Client: The target is D-alanyl-D-alanine carboxypeptidase: MRQWDQRSLKNLQGIHPELRRVMDRALQDSPFPFIITEGLRTIERQRELVRIGASKTLNSRHLTGHAVDLVPFVDIDKDGKVESEEMYAWPLYHRLAPAIKAAAQSENVPIVWGGDWRFKDGPHWELSWKAYPA

The starting antibody Fv is: VH: QVQLVQSGAEVKKPGASVKVSCKASGYTFTDDPIHWVRQAPGQGLEWMGYINSRSGGAKYNEKFKGKATMTSDTSASTAYMELSSLRSDDTAVYYCARFVYVVGGLDYWGQGTTVTVSS VL: DIVMTQSPSTLSASVGDRVTITCKASQSIDTQLAWYQQKPGKAPKLLISDASRLQSGVPSRFSGSGSGTEFTLTISSLQPDDFATYFCQQNYDAVFTFGQGTKLEIK

The predicted pose of the binder on its target:
Amino acid sequence: MRQWDQRSLKNLQGIHPELRRVMDRALQDSPFPFIITEGLRTIERQRELVRIGASKTLNSRHLTGHAVDLVPFVDIDKDGKVESEEMYAWPLYHRLAPAIKAAAQSENVPIVWGGDWRFKDGPHWELSWKAYPA
Amino acid sequence: QVQLVQSGAEVKKPGASVKVSCKASGYTFTDDPIHWVRQAPGQGLEWMGYINSRSGGAKYNEKFKGKATMTSDTSASTAYMELSSLRSDDTAVYYCARFVYVVGGLDYWGQGTTVTVSS
Amino acid sequence: DIVMTQSPSTLSASVGDRVTITCKASQSIDTQLAWYQQKPGKAPKLLISDASRLQSGVPSRFSGSGSGTEFTLTISSLQPDDFATYFCQQNYDAVFTFGQGTKLEIK
């Protein structure tokens, strides 16, 4: 049974309970482990992202615990070191996404993947605005 | 404002080592990894790898495994890249750059550090 | 590794010209492609990310397009400041790769 590492547990603090349920199930059911790299985001961080053009809004789902960023935690190059920078490996995001979507469906929790957006955000997962309005 | 300031130029003999530093300011160092890119004289850009500034873990382009060692010191907001067993074909400018995944690119670069290896 | 091939290697053009630089990936990289400008003795500057996302402070005469394996950078009307070397770079795979560069020279 897979367990969250210490960084993931910290980043899961304050996350919406239904999003937490999805992530807990997805960790068990996914083809490989992943870690949570961001959960609740400060308004200071969000303002920085807007300033640098990485976000177009001060109304991020991260501000309210309705989103997480996650990355694969596998040894792609087989050197025995697996770090969060695996977030650049899009083949792995494409393998994770069906598993996370299936976990959300099993928990009856509508979820949105940033990787489906026009300007793609592979790590990003958020609760549906339709089902979870601010 | 975001800045990456690298250590100064180095002239080395074959077989020596060099350690290049990259000091970050104007953002939270642990939020975004530092990538290293080299450029030999008159040549293009070559990605060497990155250091995860939060975890201290590194990922290398296979070409540079055993040649380069990437580390960081979070208390100093500084990334390092050490090149060992220098050869004349290691002569290049070495850049550090920040990658922000939601930007999708290397948005701030250091000024570059020229390493010259000559006998 | 994903090989990024730029064409042309050198391009001669005049102020006011429209130019197009092409970058081809050895496999699909979706839209995970960035463009950089580099002037002699300077660090590269990020112009475009995610194939078409213009960076803040970059003139609107720059544009990017493409997905999958073929990508273009277009400068709609060259200015004197635009004579430089341009690089594409994929960030689809965990091992990043650059194109070999395109030197844009004054005719």

Consultant: All structures here are modelled, so every effect on binding is a prediction rather than a measurement.

Client: Numbering each chain sequentially, what does light-chain Y92V do?

Consultant: This CDR-L3 tyrosine rests against target W90 and P91, and its backbone hydrogen-bonds to that of W90. With valine, computed binding goes down sharply, so the starting design remains our reference, the best so far. The mutant has no reliable pose, but a short, branched side chain probably cannot cover those two rings as tyrosine does.

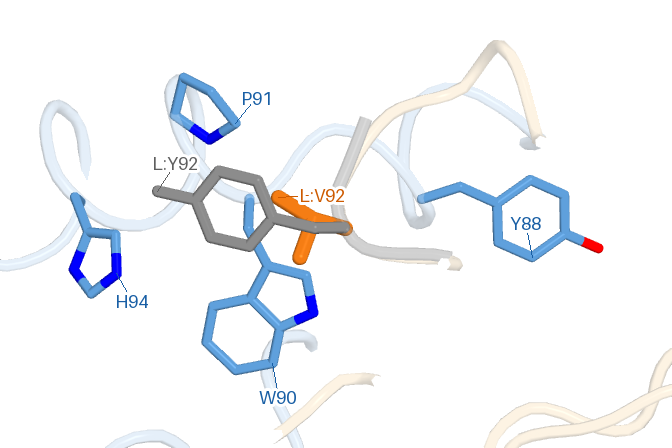
Light-chain Y92V laid onto the reference pose, with the old side chain gray, the new one orange, and target Y88, W90, P91 and H94 blue. In every panel, a dashed line is a polar contact in that particular model; the text goes by what most predictions agree on, which may be fewer bonds.

Client: What about light-chain R53N?

Consultant: The arginine, in CDR-L2, lies against target F119. The modelled interaction gets weaker. The new contacts are uncertain, though asparagine may lack the reach that lets arginine lie along an aromatic ring.

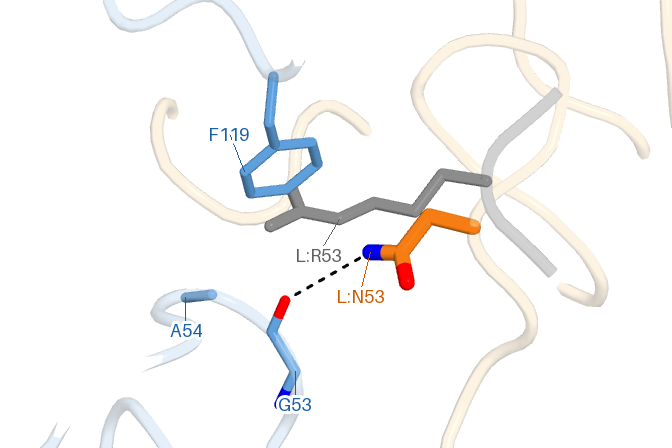
Light-chain R53N with target G53, A54 and F119.

Client: And light-chain D30H?

Consultant: This CDR-L1 aspartate hydrogen-bonds to target H94. Computed binding goes down with histidine. No dependable structure emerges, but a small carboxylate is plausibly a better partner for H94 than a second imidazole ring.

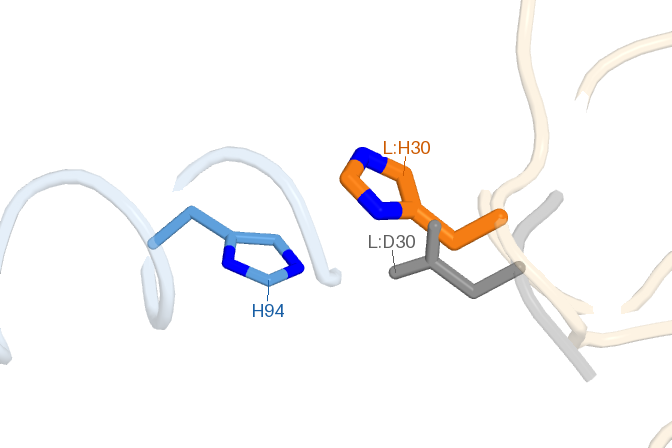
Light-chain D30H with target H94.

Client: Next door, how does light-chain T31W fare?

Consultant: The threonine only grazes target K120. Tryptophan makes the modelled interaction much weaker. The mutant cannot be placed with confidence, so it is only an inference that the indole is too bulky for this spot.

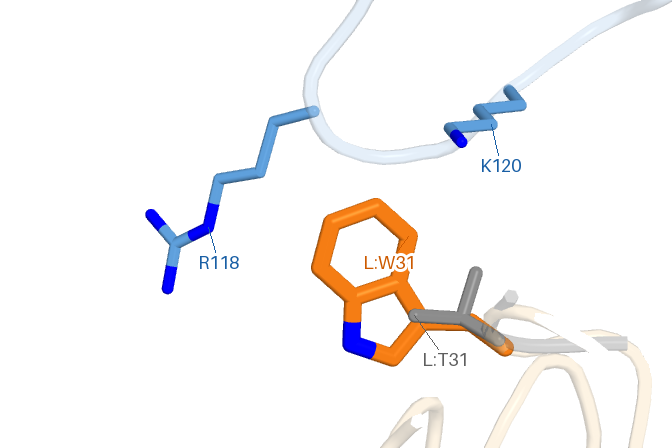
Light-chain T31W with target R118 and K120.

Client: What if heavy-chain I51A is combined with light-chain Y92M?

Consultant: The isoleucine, in CDR-H2, has no lasting contact with the target, while the tyrosine covers target W90 and P91. Computed binding falls steeply, and the reference is still the starting design. The pose is unresolved. Losing the tyrosine ring may hurt again, but alanine could also undermine its own loop, and the two effects cannot be separated.

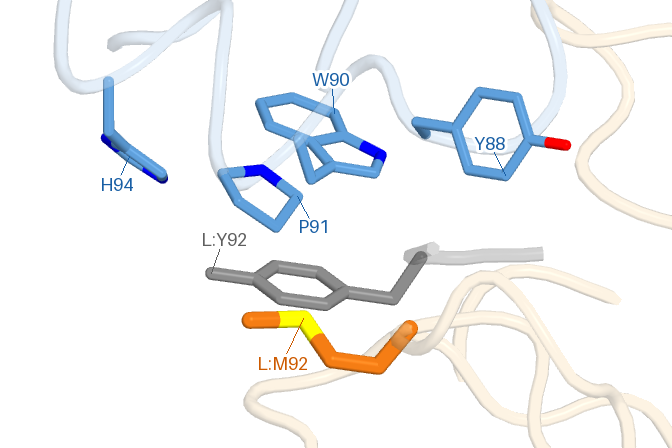
Light-chain Y92M with target Y88, W90, P91 and H94.

Client: What does heavy-chain V102R do?

Consultant: This CDR-H3 valine touches target A54. Computed binding goes up greatly, and the mutant becomes the reference. Arginine keeps that contact and forms salt bridges with target E38 and D69, although it comes near the positive target R41, and heavy-chain V103 loses its contact with A54. Reaching acidic groups with a long, positive side chain seems to outweigh those costs in this setting.

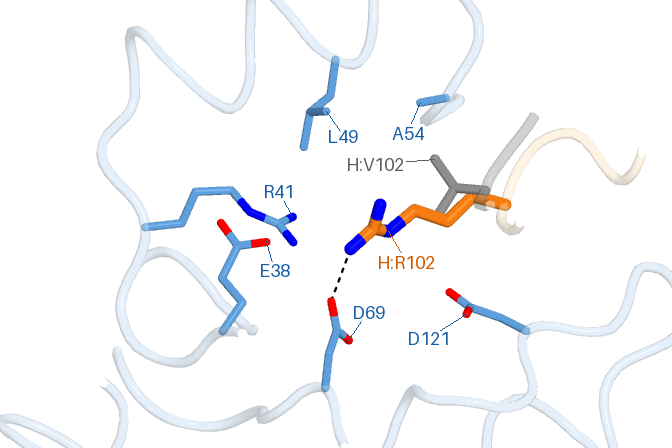
Heavy-chain V102R with target E38, R41, L49, A54, D69 and D121.

Client: And heavy-chain V100I on top of that?

Consultant: In the current reference, this CDR-H3 valine sits against target A54. The modelled interaction is essentially unchanged, so valine stays. Isoleucine meets the same alanine, and its extra carbon apparently finds nothing more to cover.

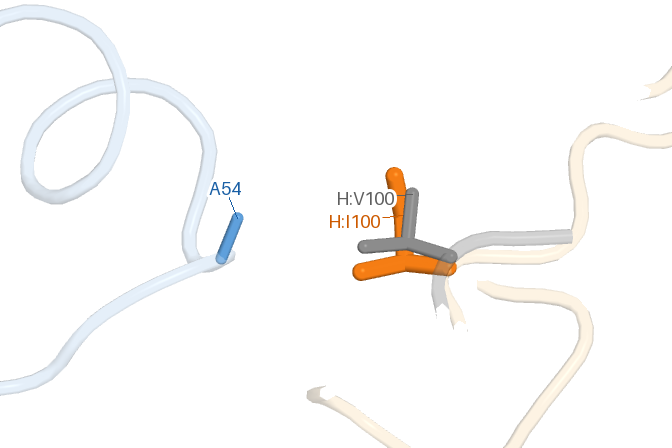
Heavy-chain V100I with target A54.

Client: How about heavy-chain D107M?

Consultant: The aspartate, near the end of CDR-H3, makes no consistent target contact. The modelled interaction gets stronger, and this substitution joins V102R in the reference. Methionine only brushes target I52 and G53. Elsewhere, heavy-chain P33 gains contact with target M87, and heavy-chain H35 meets and hydrogen-bonds to target Y88. The benefit may therefore be indirect, through how the heavy chain settles.

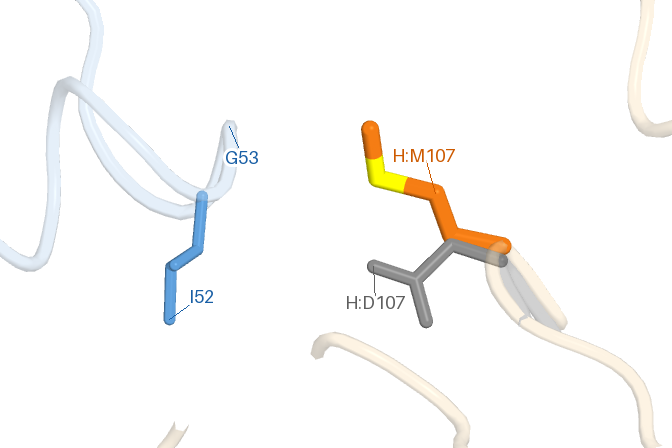
Heavy-chain D107M with target I52 and G53.

Client: What happens on going back to valine with heavy-chain R102V?

Consultant: The arginine now touches target A54 and D121, forming a salt bridge with the latter. Computed binding holds about level, and the reference keeps arginine. Valine retains only the A54 contact. The contacts do not explain why the earlier large gain is not undone; arginine's value seems to depend on the surrounding sequence.

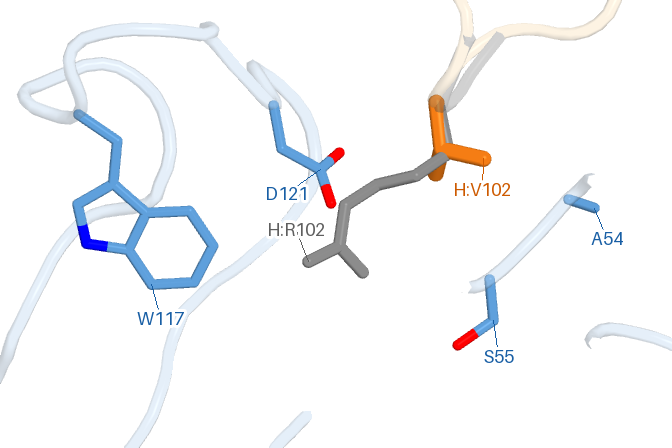
Heavy-chain R102V with target A54, S55, W117 and D121.

Client: What about light-chain S52P?

Consultant: This CDR-L2 serine skims target R118 and F119. Proline leaves computed binding about where it was and is not carried forward. It settles against F119, while light-chain D50 loses its hydrogen bond to the backbone of target K120. The gain and loss may cancel.

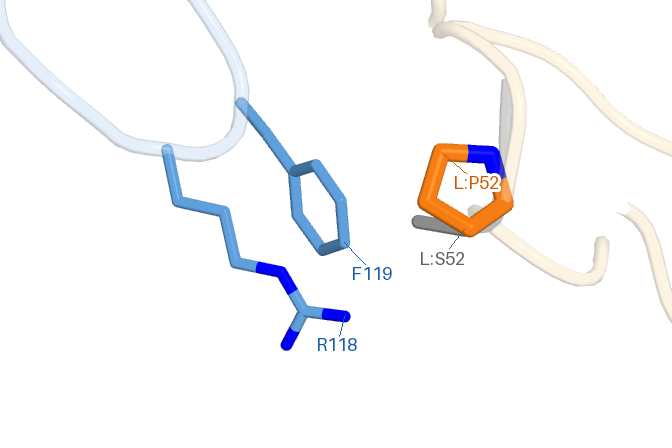
Light-chain S52P with target R118 and F119.

Client: And heavy-chain V100I together with heavy-chain Y101M?

Consultant: In CDR-H3, the valine touches target A54, and the tyrosine lies against target Y88, D121, G122 and P123. Computed binding goes up, and both substitutions enter the reference. Isoleucine still meets A54, although heavy-chain R102 no longer does. Methionine nestles among target Y88, W90, Y93 and P123, where a flexible, nonpolar side chain may fit better than a rigid ring. The earlier neutral result for V100I points toward methionine, but no mutant tests Y101M alone.

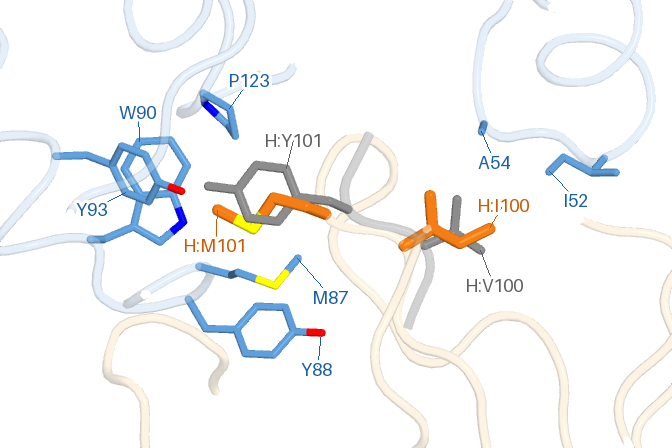
Heavy-chain Y101M and V100I with target I52, A54, M87, Y88, W90, Y93 and P123.

Client: How does light-chain Y92V behave in this reference?

Consultant: The tyrosine still covers target W90 and P91 and makes its backbone hydrogen bond. The modelled interaction gets weaker, so tyrosine stays. Valine preserves the backbone bond with W90 but loses the packing against both residues, which suggests that the ring itself contributes.

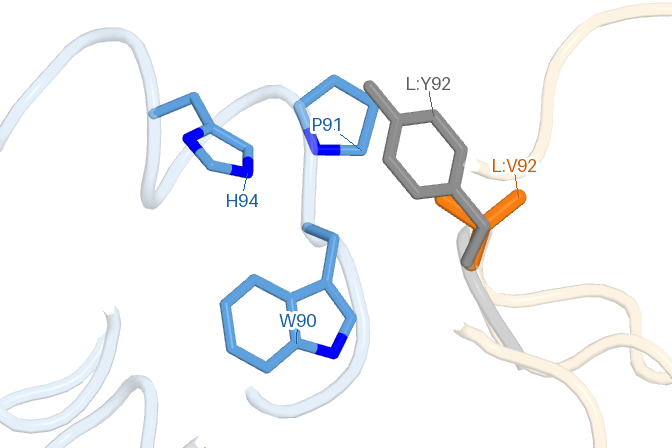
Light-chain Y92V with target W90, P91 and H94.

Client: What about heavy-chain Y50S with light-chain Y92T?

Consultant: The heavy-chain tyrosine, in CDR-H2, leans on target Y88, and the light-chain one on target W90 and P91. Computed binding goes down a long way, and neither substitution is kept. Serine hydrogen-bonds to target S84, threonine hardly reaches W90, and the pose shifts. Heavy-chain D31, N52 and R54 pick up target R7, S84 and M87 respectively, while heavy-chain V2, G26 and Y27 lose their contacts along target R51 and I52. Removing two aromatic supports probably lets the antibody slide, though the share of each is unknown.

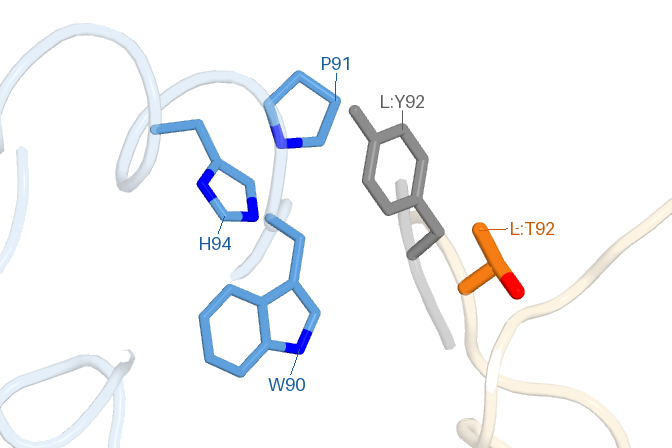
Light-chain Y92T with target W90, P91 and H94.

Client: What does light-chain T31Q do?

Consultant: Here the threonine hydrogen-bonds to target K120. There is no appreciable change in the modelled interaction, and threonine remains. Glutamine lies along K120 and hydrogen-bonds to the backbone of target R118. That looks like an even trade, and a slender polar side chain may fit where tryptophan does not.

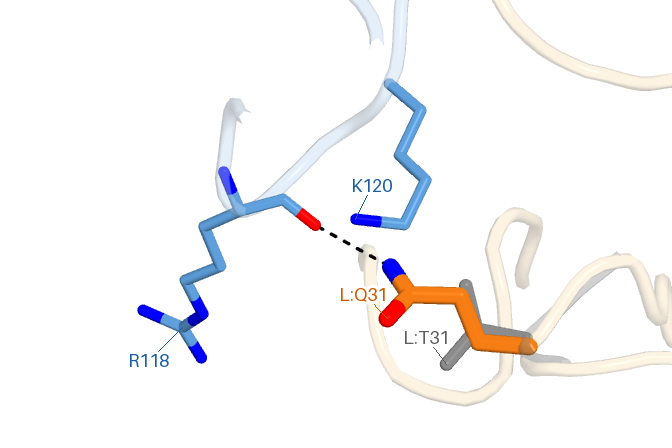
Light-chain T31Q with target R118 and K120.

Client: And restoring aspartate with heavy-chain M107D?

Consultant: The methionine now rests against target G53. Computed binding stays about the same, leaving the reference as it is. Aspartate just grazes target I52, and heavy-chain R98 replaces heavy-chain Y108 in hydrogen-bonding to that residue's backbone. This swap may compensate, so methionine's earlier advantage also seems to depend on context.

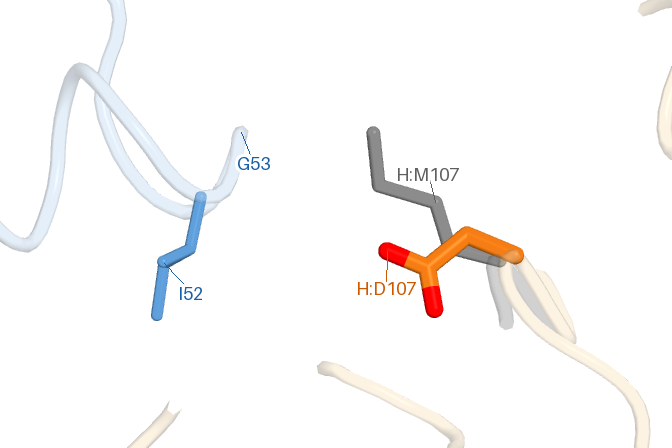
Heavy-chain M107D with target I52 and G53.

Client: How about heavy-chain Y27F with heavy-chain I100V?

Consultant: The CDR-H1 tyrosine contacts target I52, and the isoleucine contacts target A54. The modelled interaction is about as strong as before, so the pair is not adopted. Phenylalanine makes only a glancing contact with target E48, valine keeps A54, and heavy-chain R102 regains it. Either both substitutions matter little or their effects offset each other.

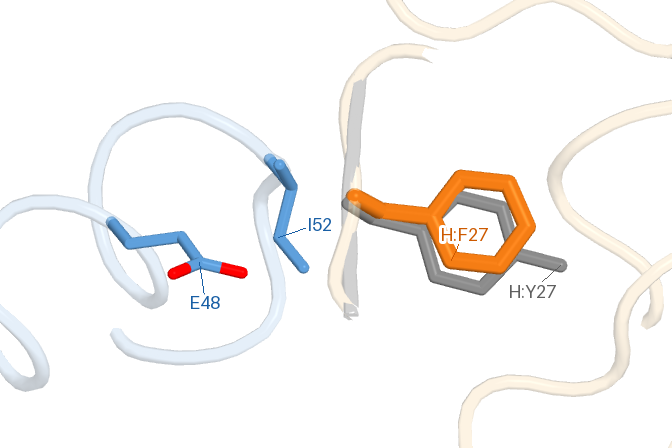
Heavy-chain Y27F with target E48 and I52.

Client: Which design comes out best overall?

Consultant: The one carrying heavy-chain V100I, Y101M, V102R and D107M, with the light chain unchanged. Its computed binding is far above that of the start, and its interface is modelled with confidence.

Its sequence is: VH: QVQLVQSGAEVKKPGASVKVSCKASGYTFTDDPIHWVRQAPGQGLEWMGYINSRSGGAKYNEKFKGKATMTSDTSASTAYMELSSLRSDDTAVYYCARFIMRVGGLMYWGQGTTVTVSS VL: DIVMTQSPSTLSASVGDRVTITCKASQSIDTQLAWYQQKPGKAPKLLISDASRLQSGVPSRFSGSGSGTEFTLTISSLQPDDFATYFCQQNYDAVFTFGQGTKLEIK

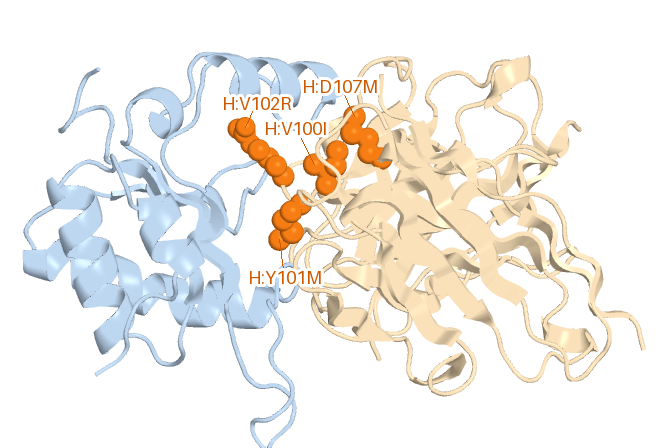
The whole final complex, with the target pale blue, the binder pale orange and the side chains that differ from the start as orange spheres.

Client: So what does this target want from a binder?

Consultant: The predictions favor aromatic and nonpolar cover for target Y88, W90 and P91. Heavy-chain P33, H35, Y50 and F99 and light-chain F96 surround Y88, while light-chain Q32 and Y92 hold W90. The case for tyrosine at light-chain 92 is clearest, since every mutant replacing it loses computed binding. The predictions also favor a long arginine at light-chain 53, beside target F119, and aspartate at light-chain 30, though its bond to target H94 is absent from the final model.

In heavy-chain CDR-H3, they favor flexible methionine at 101 alongside isoleucine at 100, where valine appears to serve equally. Arginine at 102, near acidic target residues, and methionine at 107 each raise computed binding when introduced, but each can later be reverted with little effect.

As for what to avoid, the predictions argue against trading away the ring at light-chain 92, alone or together with that of heavy-chain Y50, and against tryptophan at light-chain 31, where polar threonine or glutamine suits the edge formed by target R118 and K120.